Changing a nanobody against a Sphingomonas DUF3168 protein

Our target is a DUF3168 domain-containing protein from Sphingomonas: MSFETALQEAVLVALREVPGTNGVFLERPARASVPYLVLAEMLSADWGAKGIAGREVRLSVRVHDAGESWTRTAALQGEVARALEALPRTIGGWSVGTVMLVRARTARGAGGQWVGTVEFRIRAMEA

The nanobody we start from is: QVQLVESGGGVVQTGDSLMLSCTVSGHISSSNAIGWFRQTPRKQREFVAAIILSSGRTIYGNSVKGRFTVSRDNAKNMVYLRMNSLKPEDTAVYFCAVADLSRGLGKHAEFWDYWGQGTQVTVSS

A model of the two together, with the target as the first chain:
Amino acid sequence: MSFETALQEAVLVALREVPGTNGVFLERPARASVPYLVLAEMLSADWGAKGIAGREVRLSVRVHDAGESWTRTAALQGEVARALEALPRTIGGWSVGTVMLVRARTARGAGGQWVGTVEFRIRAMEA
Amino acid sequence: QVQLVESGGGVVQTGDSLMLSCTVSGHISSSNAIGWFRQTPRKQREFVAAIILSSGRTIYGNSVKGRFTVSRDNAKNMVYLRMNSLKPEDTAVYFCAVADLSRGLGKHAEFWDYWGQGTQVTVSS
Repeated sequence: MSFETALQEAVLVALREVPGTNGVFLERPARASVPYLVLAEMLSADWGAKGIAGREVRLSVRVHDAGESWTRTAALQGEVARALEALPRTIGGWSVGTVMLVRARTARGAGGQWVGTVEFRIRAMEA
Repeated sequence: QVQLVESGGGVVQTGDSLMLSCTVSGHISSSNAIGWFRQTPRKQREFVAAIILSSGRTIYGNSVKGRFTVSRDNAKNMVYLRMNSLKPEDTAVYFCAVADLSRGLGKHAEFWDYWGQGTQVTVSS
């Protein structure tokens, strides 16, 4: 199992436990009530020094919501960040050294929706 | 393509333990989760617990966390729900279900693809 596959699974499980959502999905579902989460991107590259197997993953999670206020969207972005920061530091035989919030932003989406984005950088070395 | 058969339901008293079994047949892959839902009359099915087949990771609904344990016997293609410290509120029909993780992991029953027939658990006060 690749680091990326093991990380994706760990992220899905962690995000599934965020309270107050209807689930976590790999693409926007046709029939989910807001709020729900999408693991929107997972971009992976080699990282580390010569002779050391390492991976860097940039991942984005979107909070899909609606309503007059962005307050619930922002609160859920905070819960997402906390869930990712609490990921295990051993994932799929890889030692995770870095879990860093890169940015968060909240924006009005199409059709009067709210979309909160949380982006993380994760670095790991093969154990 | 996937068939699920629950067993082990029955009538027990408050504080008792009970173990449900789900026999799984047909095409199952490591990209699946097998889970338990429960339903009372006039209510939607409530998520109880699940196990991820590739890693053995488990997920629990808040109302059962700490009391229920989901586990798997790969050799027998069986998934179990051990229910401890049962309360009258746990009275329900319990269903086993399968989801494909390639679409994510929705909390509501509509995101789970295959279902068993259900087994009744009744907890007397």

Every structure and binding effect here is a model prediction, so experiments might tell a different story.

We begin with K107Y, numbering sequentially along the chain, and the change is expected to reduce affinity. Lys107, in the binder's CDR3, hydrogen bonds to the target backbone at Arg16, Val18 and Thr21, while its own backbone pairs with target Asn22. With tyrosine, no reliable binding arrangement emerges. A slender, positively charged side chain can reach several backbone oxygens at once, which a rigid ring probably cannot. The starting design remains our parent sequence, the one we build on.

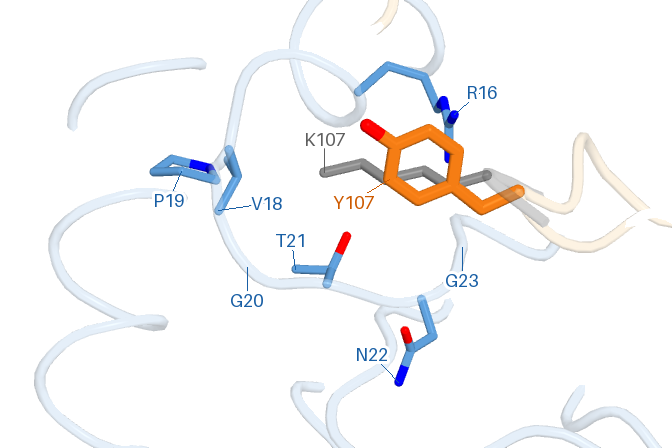
K107Y is shown with the old side chain gray, the new one orange and target residues blue, including Arg16, Val18, Thr21 and Asn22. The close-ups each come from a single predicted structure, whose polar contacts are dashed; a bond that most other predictions lack is treated as absent in the text.

Next comes G104A+G106Y, for which we expect reduced affinity. Both CDR3 glycines lie lightly against the target strand around Val24 and Phe25, and the variant cannot be placed with confidence. There may be little room for side chains here, though we cannot separate the two changes. Both glycines stay.

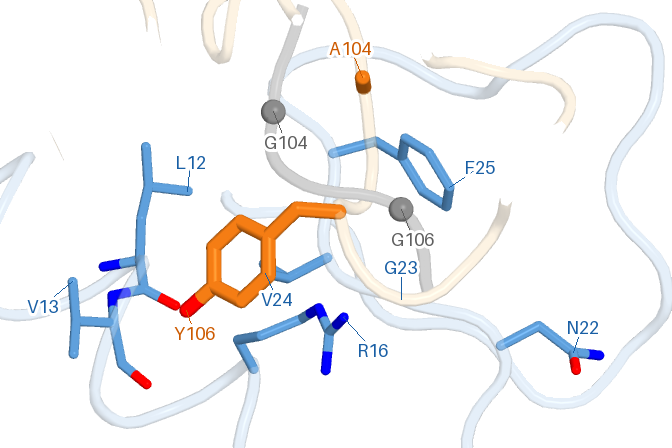
G104A+G106Y is laid onto the parent pose, near target Arg16, Val24 and Phe25.

With G106R, the prediction is reduced affinity. Binder Gly106 skims target Arg16 and the stretch from Asn22 to Phe25, and arginine leaves the complex uncertain. This step isolates position 106, suggesting that the loop needs glycine's small size or backbone freedom, so we keep it.

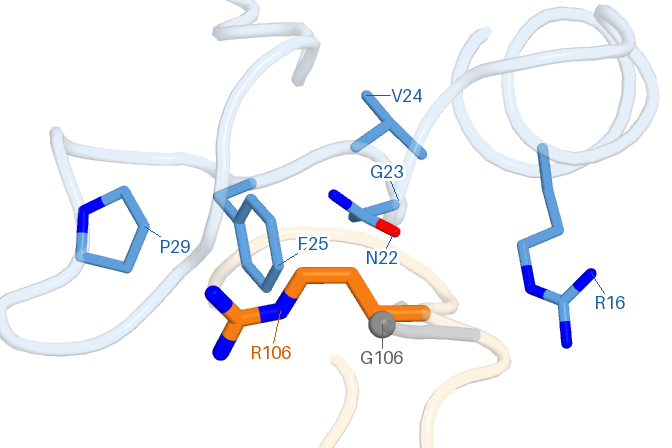
G106R is overlaid on the parent pose beside target Arg16, Asn22 and Phe25.

The change L105F is expected to reduce affinity. Leu105 in CDR3 rests against target Arg16, and its backbone hydrogen bonds to Arg16 and Val24. Phenylalanine is also hydrophobic, yet yields no dependable fit, perhaps because its broad ring would displace that backbone. Leucine stays.

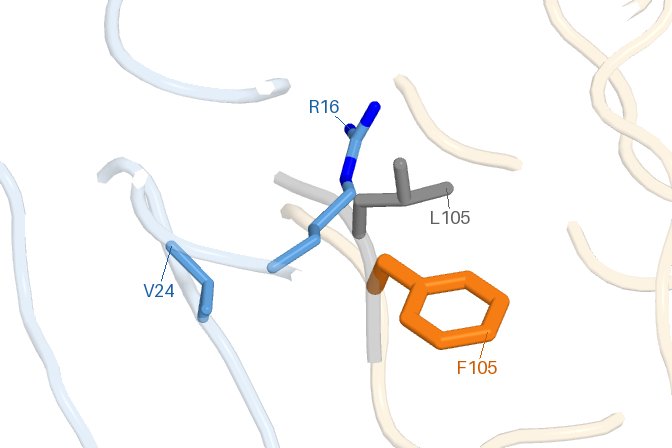
L105F appears with target Arg16 and Val24.

Now take R57L+G104I, a pair predicted to reduce affinity. Arg57 in CDR2 lies across Ala10 and Val13 of the target helix, while binder Gly104 grazes target Leu12 and the neighboring strand. The variant's placement is unclear, and this step alone cannot tell us which change is responsible. We adopt neither.

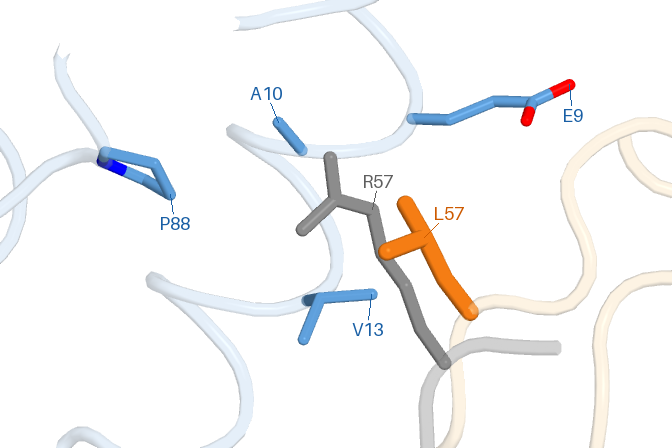
R57L is shown near target Glu9, Ala10 and Val13.

For S55G+E110A, affinity is expected to fall. The pair removes the CDR2 hydroxyl that hydrogen bonds to target Glu9 and the CDR3 carboxylate that forms a salt bridge with target Arg31. Either loss might explain why no convincing complex emerges, and the parent sequence stands.

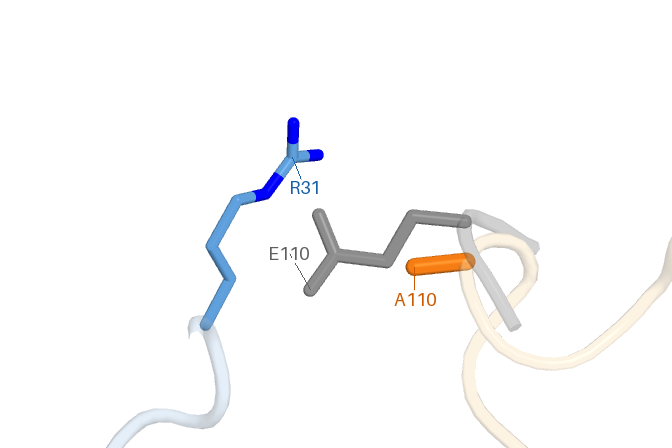
E110A is laid onto the parent pose beside target Arg31.

Reduced affinity is the prediction for I52H+I59A. These CDR2 isoleucines cover the target helix, Ile52 at Glu9 and Ile59 at Val13, Arg16 and Glu17. Making one polar and the other small plausibly weakens that cover, although the new contacts are uncertain. We retain both.

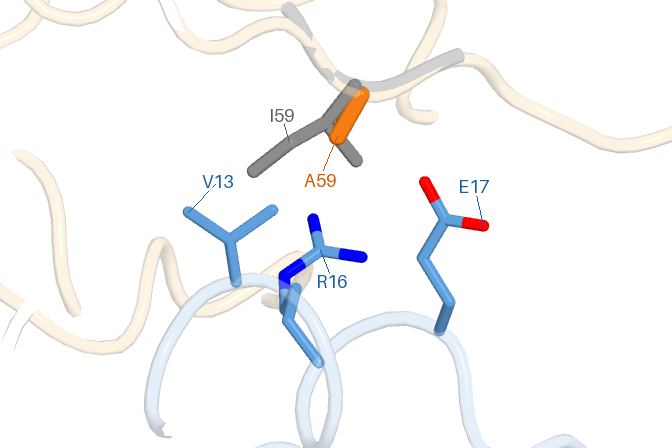
I59A is overlaid on the parent pose with target Val13, Arg16 and Glu17.

We turn to H108L, which is expected to reduce affinity and is set aside. His108 in CDR3 leans on target Asn22 and hydrogen bonds to it, whereas the leucine variant finds no clear placement. A bulky hydrophobic group may be a poor neighbor for that polar amide.

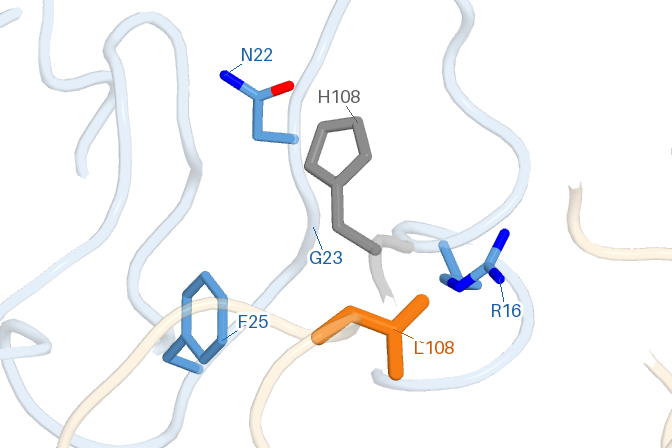
H108L is laid onto the parent pose near target Asn22, Gly23 and Phe25.

The step E110L brings a predicted reduction in affinity. Leucine cannot reproduce the salt bridge from binder Glu110 to target Arg31, and the binding geometry becomes doubtful. The cost could come from losing the charge or from putting a greasy group in polar surroundings. Glutamate stays.

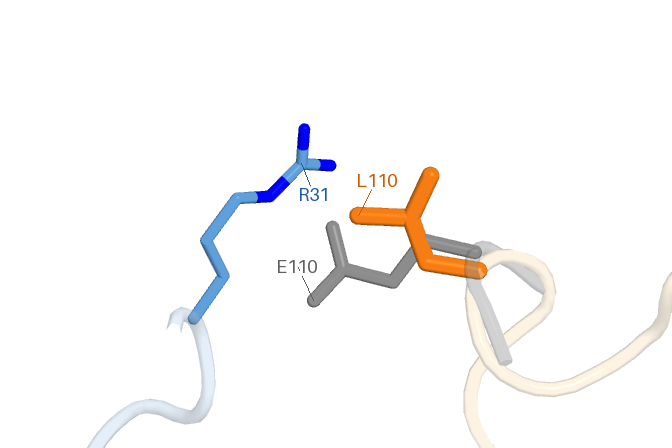
E110L is superimposed on the parent pose next to target Arg31.

With I52Y, we expect affinity to drop. Binder Ile52 sits against target Glu9, and tyrosine gives no trustworthy arrangement. Both rings tried here, histidine and tyrosine, may fit the helix less well than a compact aliphatic group, though only tyrosine is tested alone. The parent sequence is unchanged.

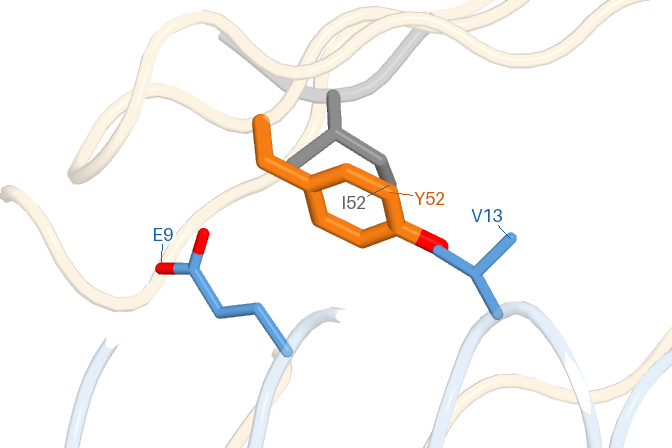
I52Y appears beside target Glu9 and Val13.

Then comes L101V, expected to leave affinity about the same. Leu101 in CDR3 only brushes target Glu9, Leu12 and Leu26, and valine still brushes the latter two. Elsewhere, binder Arg57 trades its contact with target Val13 for a salt bridge to Glu9, while binder Leu105 picks up Val13. These shifts may balance out, and we keep leucine.

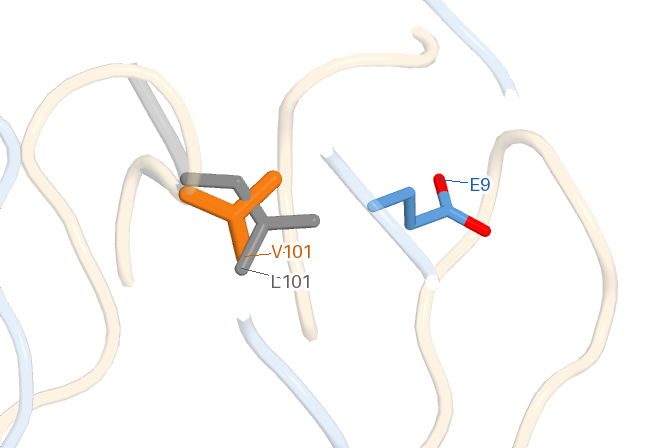
L101V is shown with target Glu9.

The pair S102R+H108G is expected to enhance affinity, and it gives us a new parent sequence. Binder position 102 makes only glancing contact with target Leu26, as either serine or arginine. Gly108 gives up histidine's hydrogen bond and packing with target Asn22, so those are evidently dispensable in this combination. The contacts do not explain the gain, and we cannot credit either change alone.

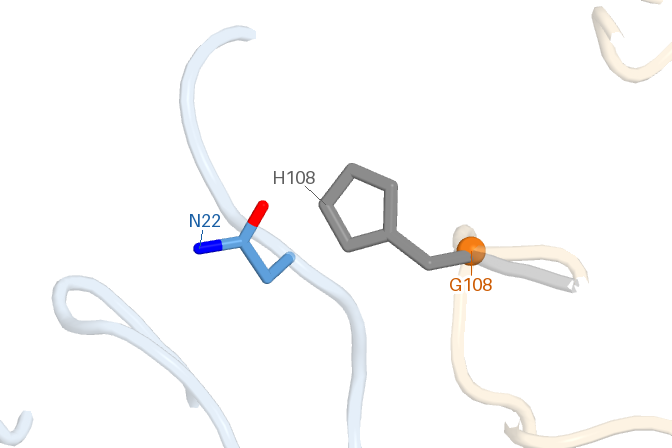
H108G is shown beside target Asn22.

On this background, R57L is expected to enhance affinity greatly, and it joins the parent sequence. Leucine lies against Glu9, Ala10 and Val13 of the target helix, and the backbone of binder Gly106 gains a hydrogen bond to target Arg16. Alanine and valine offer a hydrophobic patch that probably suits leucine better than charged arginine. This casts suspicion on G104I in the earlier pair, although the parent sequence differs too.

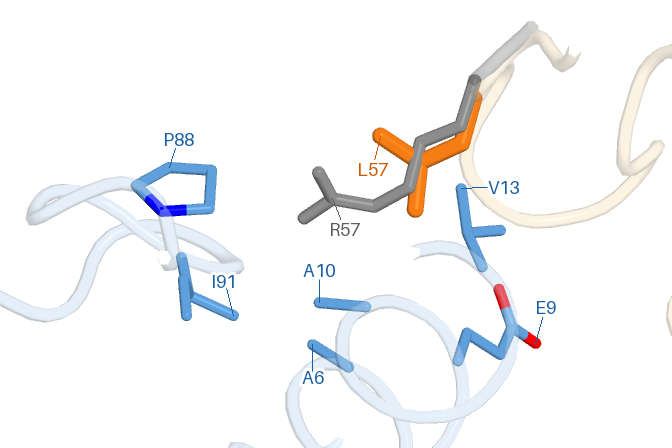
R57L appears among target Ala6, Glu9, Ala10 and Val13.

For L101T+L105F, the prediction is a large reduction in affinity. In the current parent sequence, Leu101 contacts target Glu9, while Leu105 nestles against target Leu12, Val13 and Arg16 and pairs its backbone with Val24. The variant has no well-defined placement. Disturbing either leucine could be costly, and we keep both.

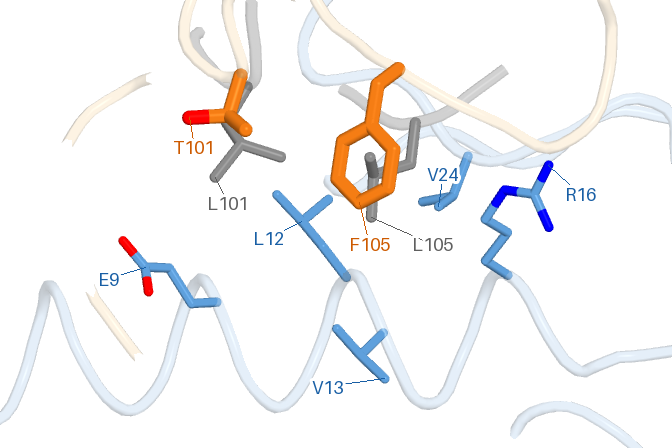
L101T+L105F is laid onto the parent pose with target Glu9, Leu12, Val13, Arg16 and Val24.

Taken alone, L105F is expected to reduce affinity sharply. The complex again becomes uncertain, so phenylalanine needs no help from threonine to do harm. The space between the target's helix and strand seems sized for leucine, which we retain.

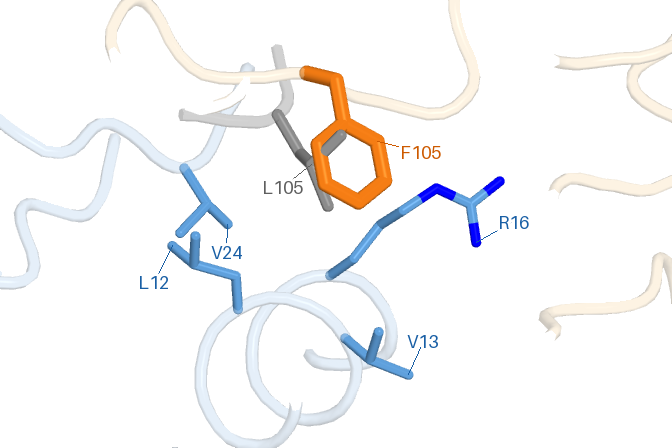
L105F is shown with target Leu12, Val13, Arg16 and Val24.

With G106W, we expect much reduced affinity. Tryptophan reaches target Asn22, Gly23, Phe25, Ala32 and Tyr36, but glycine's backbone hydrogen bond to target Arg16 disappears. Binder Lys107 also loses hydrogen bonds to target Thr21 and the Arg16 backbone, and binder Phe111 loses touch with target Ala32. The ring apparently gains its contacts by unseating its neighbors, so glycine stays.

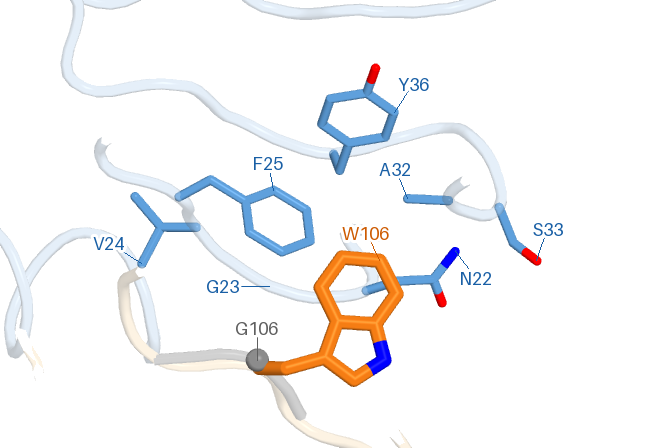
G106W appears with target Asn22, Gly23, Phe25, Ala32 and Tyr36.

The best design overall carries R57L+S102R+H108G, with a confidently modelled interface and a large expected gain in affinity over the start. Its sequence is: QVQLVESGGGVVQTGDSLMLSCTVSGHISSSNAIGWFRQTPRKQREFVAAIILSSGLTIYGNSVKGRFTVSRDNAKNMVYLRMNSLKPEDTAVYFCAVADLRRGLGKGAEFWDYWGQGTQVTVSS

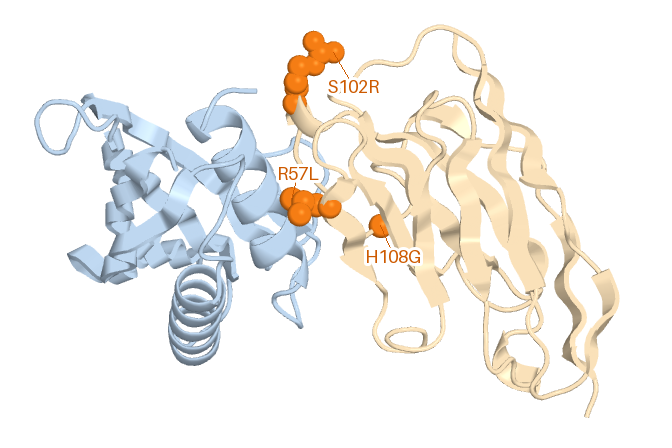
The whole complex has the target in pale blue, the binder in pale orange and the side chains that differ from the start as orange spheres.

So what does this target want? Along its helix, the predictions favor aliphatic side chains on the binder: Leu57 over target Ala10 and Val13, Ile52 and Ile59 alongside, and Leu105 against target Leu12, Val13 and Arg16. Polar contacts accompany them, from binder Ser54 and Ser55 to target Glu9 and from binder Lys65 to target Glu17, though none is tested alone.

Along the target strand, the predictions favor a close-lying CDR3 that bonds through its backbone, with glycine at 106, probably glycine at 104, and Lys107 reaching the backbone just beyond the target helix. Binder Phe111 covers target Phe25 and Ala32. Arg102 and Gly108 are favored as a pair, and Glu110 seems worth keeping, although its salt bridge is absent from the final model. The things to avoid in the binder are aromatic rings at 52, 105 and 107, bulky side chains at 106, and leucine at 108 or 110.